User: The target is a DinB family protein from the FCB group.

Target sequence: MTASTVGSDFQYLFDRDLGRLAEELEAYPDDAEIWRVAGSIKNSAGTLALHMVGNLMHFVGAVLGETGYVRDREAEFGDRDVPRAELLRRIGECRAVLADVLPALSDTAFREDFPGKLPAQLEGATTHRFLLHLSGHFTWHLGQVDYHRRLLVEG

Starting binder sequence: QELSYDDYYDRDDEDDQEFSADSVRGGLRRFRREAADSSEESRYSAASQLRSMLRQIRRYAARLASSGSSDEEFDRAIAEMAAALDEYERRR

Predicted structure:
Amino acid sequence: MTASTVGSDFQYLFDRDLGRLAEELEAYPDDAEIWRVAGSIKNSAGTLALHMVGNLMHFVGAVLGETGYVRDREAEFGDRDVPRAELLRRIGECRAVLADVLPALSDTAFREDFPGKLPAQLEGATTHRFLLHLSGHFTWHLGQVDYHRRLLVEG
Amino acid sequence: QELSYDDYYDRDDEDDQEFSADSVRGGLRRFRREAADSSEESRYSAASQLRSMLRQIRRYAARLASSGSSDEEFDRAIAEMAAALDEYERRR
Repeated sequence: MTASTVGSDFQYLFDRDLGRLAEELEAYPDDAEIWRVAGSIKNSAGTLALHMVGNLMHFVGAVLGETGYVRDREAEFGDRDVPRAELLRRIGECRAVLADVLPALSDTAFREDFPGKLPAQLEGATTHRFLLHLSGHFTWHLGQVDYHRRLLVEG
Repeated sequence: QELSYDDYYDRDDEDDQEFSADSVRGGLRRFRREAADSSEESRYSAASQLRSMLRQIRRYAARLASSGSSDEEFDRAIAEMAAALDEYERRR
């Protein structure tokens, strides 16, 4: 089997971490707690979940998989009180998209330049390097979600 | 707006979507599939979602216009999406 050991590895990591995000959201005592902000934090767990999903649906789904997803980054940071069930549905959709797209990419595709617009400091990155960035980005926000929940559940 | 784009990590991926006629039409098809499966009382209406999609696509179209680029099929795909929005808004 020569296809896409790299693609399968990324799919494994993102699927694991999307599953962890779903578990984090389920652990909140009620939907309203997902949307709280407190102290100096600027983004609730709900905002982070919308952003984490929108980010992968755009870069992996729309760009690499040509799924037709149209990202609304303003809504990722501006929407409030999206029901937990809807957040979980979008996470499931994202997991399905990643499972379809990433293992199907050839190893050559990963060594080529990312075929879409990139953030300025990643301009010219290979798909492989950019997906390493996306994995770090997701894990960074997942850590923020975990601590948001821990601080709110404590009270 | 209320939420800041001050997070250093996320500021770098702002406003970088690109579209083609095919991707606009694909987005409309994807939206129609999702709208048909919706069963929840949601604050998201089909019109609001389609309006959001159209806004993002028009931002890109404006960037192309400033670079002197035009594409008749792309403009036609945008018009198709706008017509779909008009249809969905009649349902409200």

All structures and outcomes here are computed predictions, with no experimental test behind them.

The first trial is R11D, in a binder loop where R11 grazes the target's R73. Does it impair predicted binding?

Advisor: Yes, predicted binding is impaired, and the model no longer places the binder reliably. An acid near R73 might look attractive, and so slight an original contact doesn't explain the loss. The starting design remains the parent.

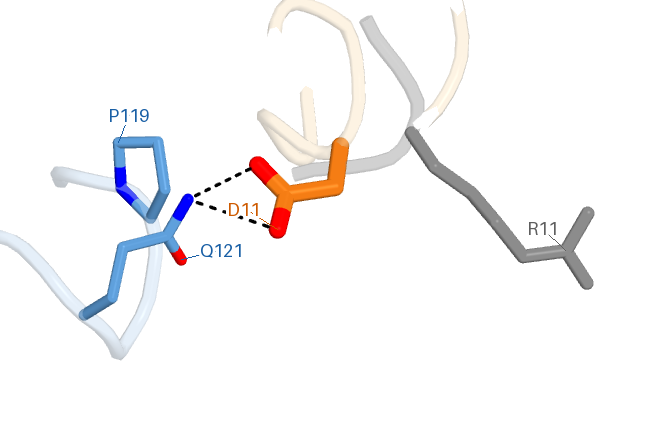
R11D near the target's P119 and Q121, with the old side chain gray, the new one orange and target residues blue. The close-ups each come from a single predicted structure, whose polar contacts are dashed; the text counts only contacts that most of the models share.

User: S23, in the binder's helix 2, has no lasting contact with the target. True or false: S23A would cost predicted binding.

Advisor: True, and the predicted loss is large, with no dependable pose. Contacts offer no explanation, though the serine hydroxyl may help shape the binder locally. S23 stays.

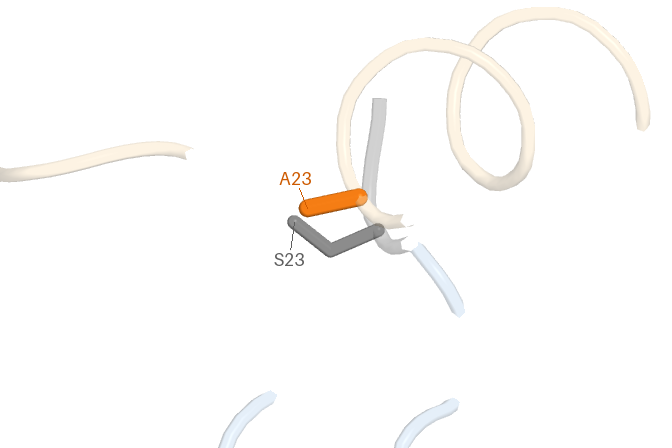
S23A, with no target residue close enough to draw.

User: Y5F and Q56D come together. Y5, in helix 1, has no steady partner, while Q56, in helix 3, lies against the target's V70 and D72 and hydrogen-bonds to D72. Keep, cut or indifferent?

Advisor: Cut; predicted binding worsens sharply and the pose becomes uncertain. Aspartate at 56 could repel the target's D72, but neither edit appears alone, so the blame can't be assigned.

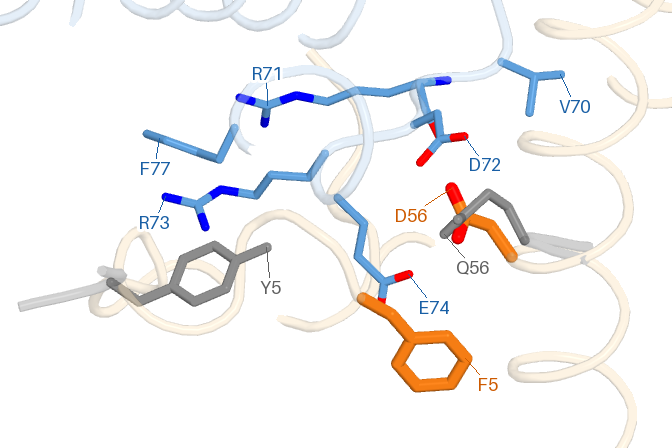
The Y5F and Q56D variant laid onto the parent's pose, with the target's V70, R71, D72, R73, E74 and F77.

User: The binder's loop residue D12 rests on the target's P119. I'm worried D12K might wreck binding. Should I be?

Advisor: Yes, binding is predicted to be far worse, with no reliable placement. Reversing the charge may disturb this acidic loop, though a contact with proline doesn't itself explain a charge preference. D12 stays.

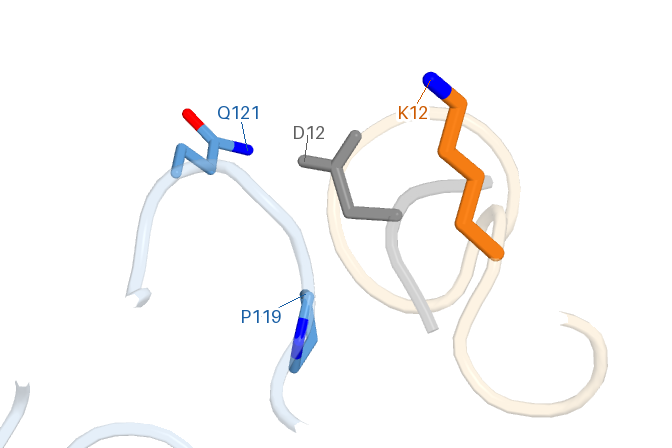
D12K laid onto the parent's pose, with the target's P119 and Q121.

User: R55, in helix 3, forms a salt bridge with the target's D72. Should the R55Y variant bind worse than the parent?

Advisor: Yes, far worse in the prediction, which settles on no clear pose. Tyrosine has no positive charge to offer D72, so losing the salt bridge is the likely cause. R55 stays.

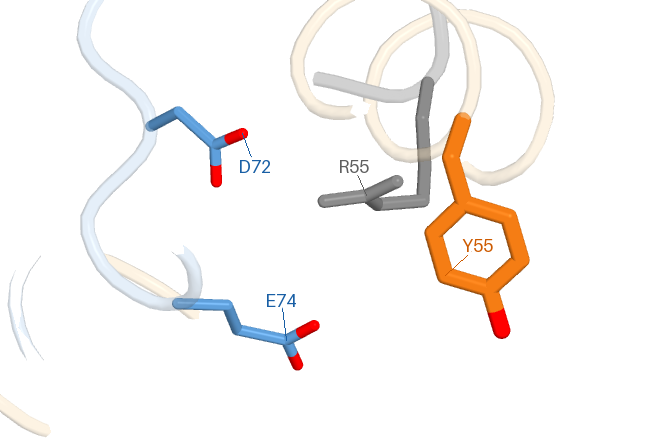
R55Y beside the target's D72 and E74.

User: D22, in helix 2, makes no consistent target contact. Does D22R impair predicted binding?

Advisor: No, it improves predicted binding. The pose shifts, and R22 just reaches the target's E66. Replacing a negative charge with a positive one near that glutamate plausibly helps, although the contact is faint. The D22R design becomes the parent.

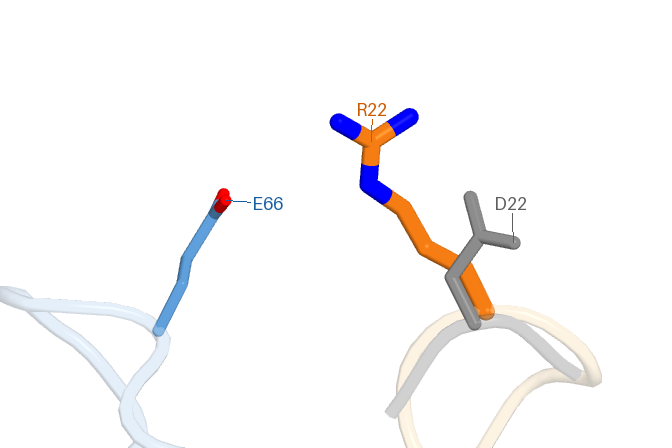
D22R beside the target's E66.

User: The binder's loop residue Q17 packs against the target's H58 and R71 and hydrogen-bonds to the R71 backbone. True or false: Q17I would cost predicted binding.

Advisor: True, much of the predicted binding is lost, along with any trustworthy pose. Isoleucine's branched, nonpolar side chain can't hydrogen-bond, which suggests this site needs glutamine's reach and polar tip. Q17 stays.

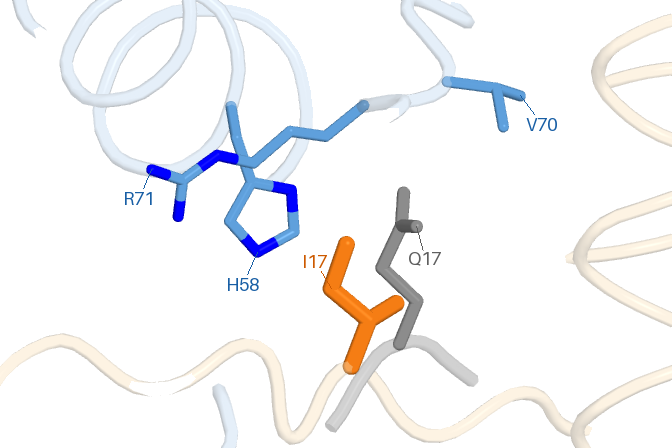
Q17I among the target's H58, V70 and R71.

User: S45, in helix 3, hydrogen-bonds to the target's E86. What's your call on S45E: keep, cut or indifferent?

Advisor: Cut; predicted binding falls steeply, and the binder's position is unresolved. The edit probably trades a hydrogen bond for repulsion between two glutamates.

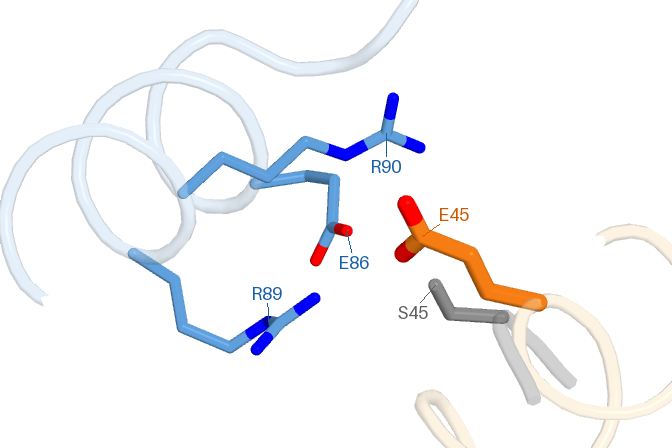
S45E laid onto the parent's pose, with the target's E86, R89 and R90.

User: E18, in the binder's loop, brushes the target's K117. Should I worry about E18S?

Advisor: Yes, binding is predicted to worsen. S18 holds no steady contact with the target. Even a glancing glutamate may supply useful attraction to the lysine, which a short, neutral serine would give up. E18 stays.

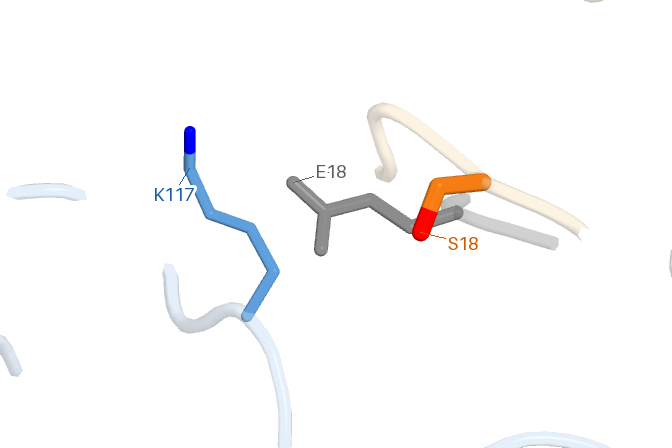
E18S near the target's K117.

User: D13, in the same loop, forms salt bridges with the target's R71 and R73 and packs against R73. Should D13E bind worse than the parent?

Advisor: No, it is predicted to bind about the same. Yet E13 has no stable partner, and the binder's Q56 stops packing on the target's D72. Those salt bridges may be dispensable as long as the negative charge remains. The parent keeps D13.

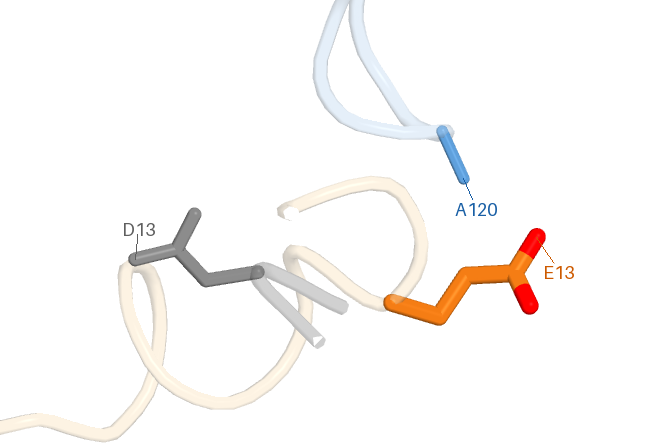
D13E, with the old binder laid onto the new pose and the target's A120 drawn.

User: G26, in helix 2, lightly touches the target's T67 and G68. Does G26T impair predicted binding?

Advisor: No, predicted binding improves. T26 packs against the target's G68, the binder's Q17 gains a hydrogen bond to the Y69 backbone, and its I57 meets V70. In exchange, the binder's Q17, R30 and S52 lose packing on R71, Y69 and D72, respectively. Threonine probably fills space that glycine leaves empty. G26T joins D22R in the parent.

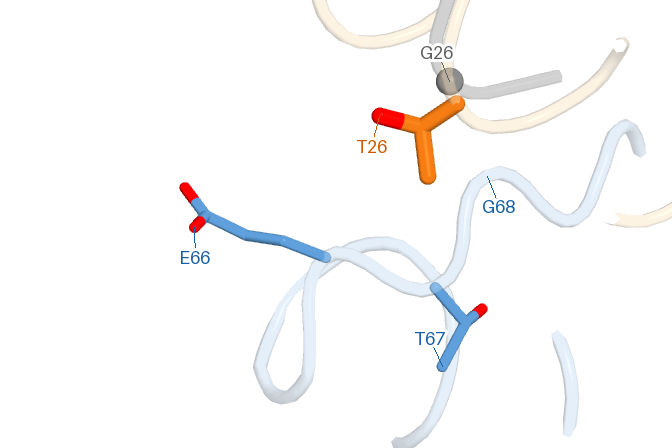
G26T beside the target's E66, T67 and G68.

User: In this parent, the binder's S23 skims the target's G68. True or false: S23Q would cost predicted binding.

Advisor: True, the predicted drop is large, and no convincing pose emerges. Since alanine also fares badly, bulk alone is an unlikely explanation; something particular to serine may matter. S23 stays.

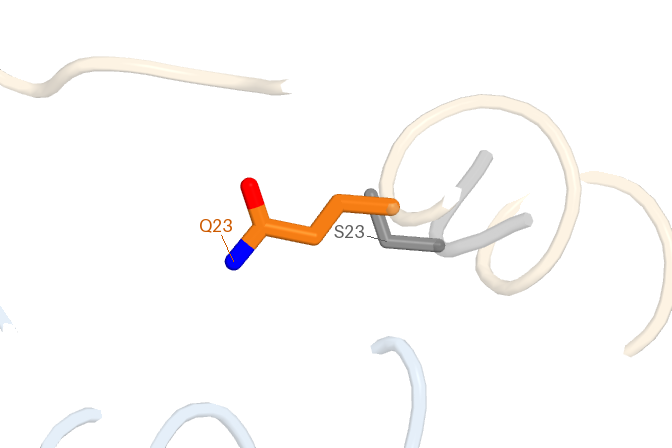
S23Q, with no target residue within drawing range.

User: Now R11D and S23Q are combined. The binder's R11 has no steady partner here, and S23 skims the target's G68. Keep, cut or indifferent?

Advisor: Cut; predicted binding is far worse. In a shifted pose, D11 grazes the target's P119, Q23 grazes G68, and the binder's Q17 loses its hydrogen bond to the Y69 backbone. Each edit is also unfavorable alone, and pairing them brings no rescue.

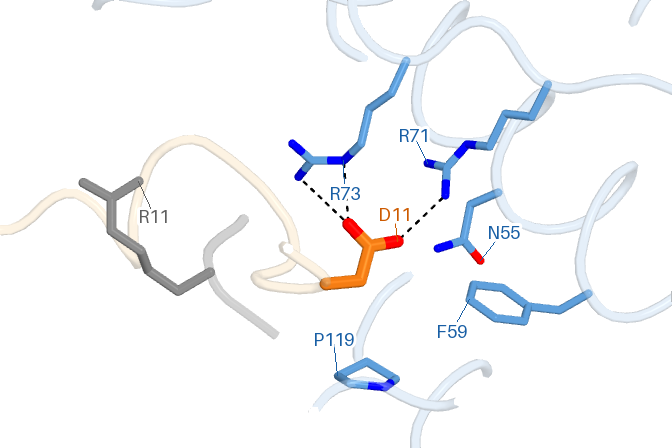
R11D, with the old binder laid onto the new pose and the target's N55, F59, R71, R73 and P119 drawn.

User: S42, in helix 3, has no regular contact with the target. Is S42A cause for worry?

Advisor: Yes, binding is expected to weaken. A42 comes just within reach of the target's E86, while the binder's I57 loses its packing on V70. That distant loss hints at a subtle change in how helix 3 sits, but the cause is unclear. S42 stays.

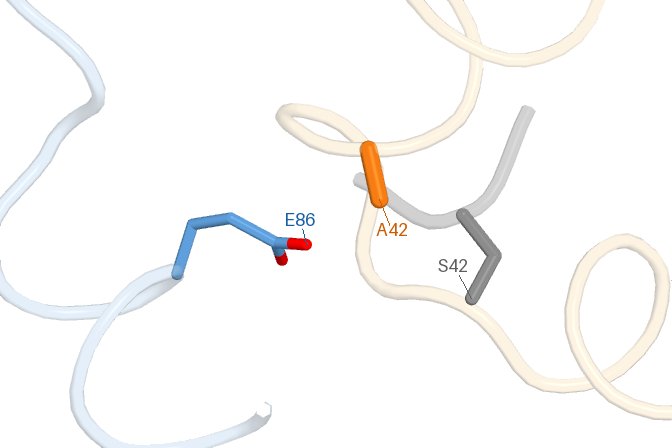
S42A near the target's E86.

User: L3, in the loop at the binder's N-terminus, has no steady target contact. Should L3D bind worse than the parent?

Advisor: No, about the same by prediction. The pose shifts, but D3 finds no partner either, so this position probably contributes little to the interface. The parent is unchanged.

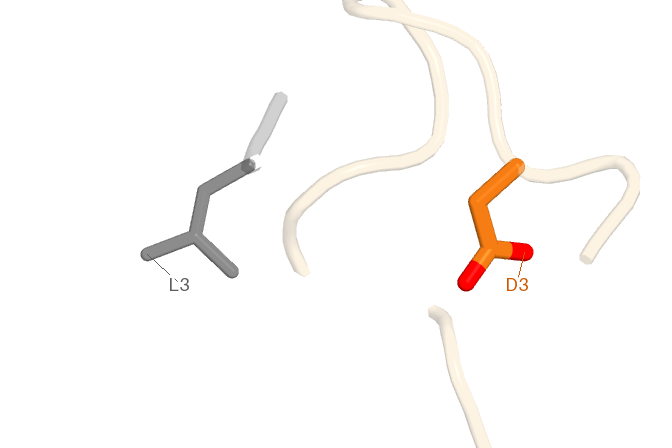
L3D, with the old binder laid onto the new pose and no target residue near enough to draw.

User: S48R and Q56V are both in helix 3. S48 has no steady partner, while Q56 packs on the target's V70 and D72 and hydrogen-bonds to D72. Does the pair impair predicted binding?

Advisor: No, it improves predicted binding. R48 forms a salt bridge with the target's D81, and V56 keeps both packing contacts without the hydrogen bond. As the pose shifts, the binder's Y5 settles on H133 and its D6 hydrogen-bonds to H51 and H137. The binder gives up Q17's bond to the Y69 backbone, T26's packing on G68 and R30's salt bridge with E93.

The new charge pair and a nonpolar neighbor for the target's V70 could both help, but neither edit is isolated. Both enter the parent.

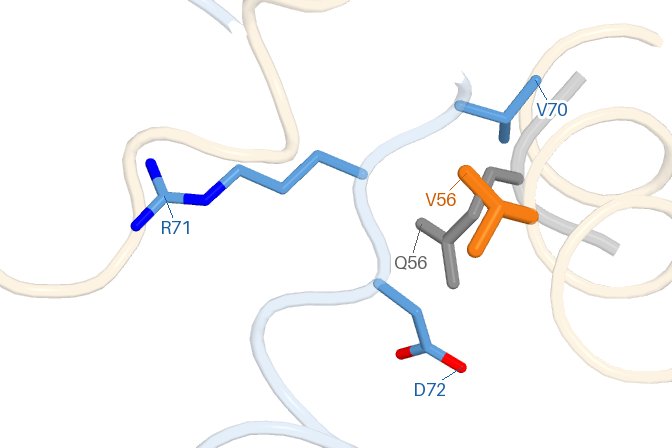
Q56V beside the target's V70, R71 and D72.

User: On this parent, S23 still just touches the target's G68. True or false: S23Q would cost predicted binding here.

Advisor: True, predicted binding drops. Q23 still only skims G68. The binder's T26 regains the target's G68, and its R30 regains Y69 and E93, but Y5 comes off H133 and H137, and Y9 off Q121. Helix 2 seems to gain at the expense of helix 1, perhaps because replacing serine alters how the binder sits. S23 stays.

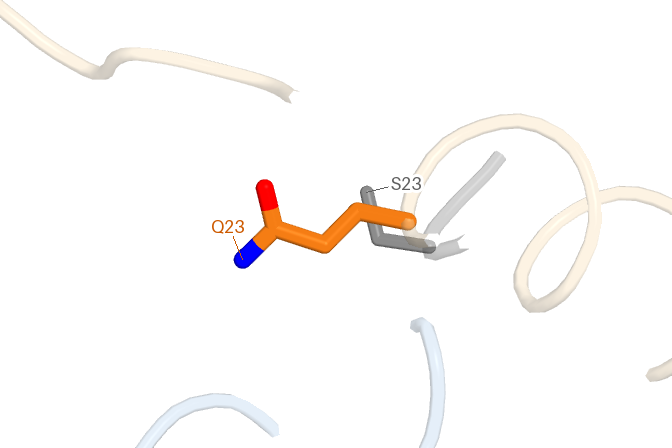
S23Q on this parent, with no target residue close enough to show.

User: Which design is best overall, and what does this target want from a binder?

Advisor: The best carries D22R, G26T, S48R and Q56V. It is predicted to bind far better than the start, with a confidently modelled interface.

Final sequence: QELSYDDYYDRDDEDDQEFSARSVRTGLRRFRREAADSSEESRYSAARQLRSMLRVIRRYAARLASSGSSDEEFDRAIAEMAAALDEYERRR

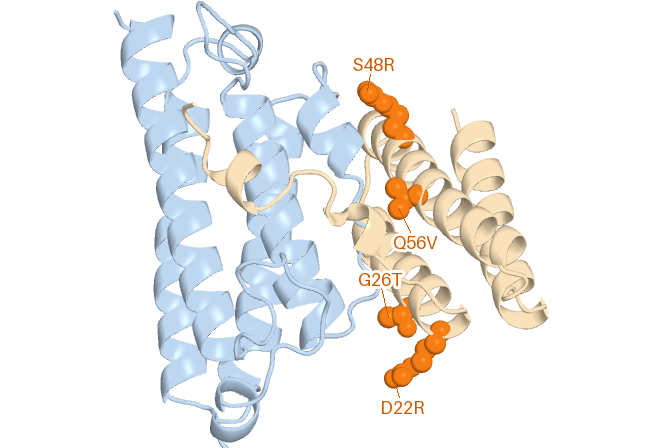
The final complex, with the target pale blue, the binder pale orange and side chains that differ from the start as orange spheres.

The predictions favor positive charge facing the target's acids: the binder's R55 pairs with D72, R59 with E74 and R48 with D81, and arginine is preferred to aspartate at 22. They also favor nonpolar cover for the target's V70, supplied by the binder's F19, M53, V56 and I57, and threonine over glycine at 26, which ends up against the target's T67.

In the binder's loop, the predictions favor glutamine at 17 to hydrogen-bond with the target's R71 backbone, and acids at 12 and 18; either acid serves at 13. In helix 1, the aromatic Y5 and Y9 lie on the target's H133, while D6 hydrogen-bonds to H51, H137 and H141, though no trial isolates these contacts.

The predictions argue against acids at binder positions 11 and 45, and possibly 56, and against removing the charge at 55. They also favor leaving the binder's S23 and S42 alone, despite how little either touches the target.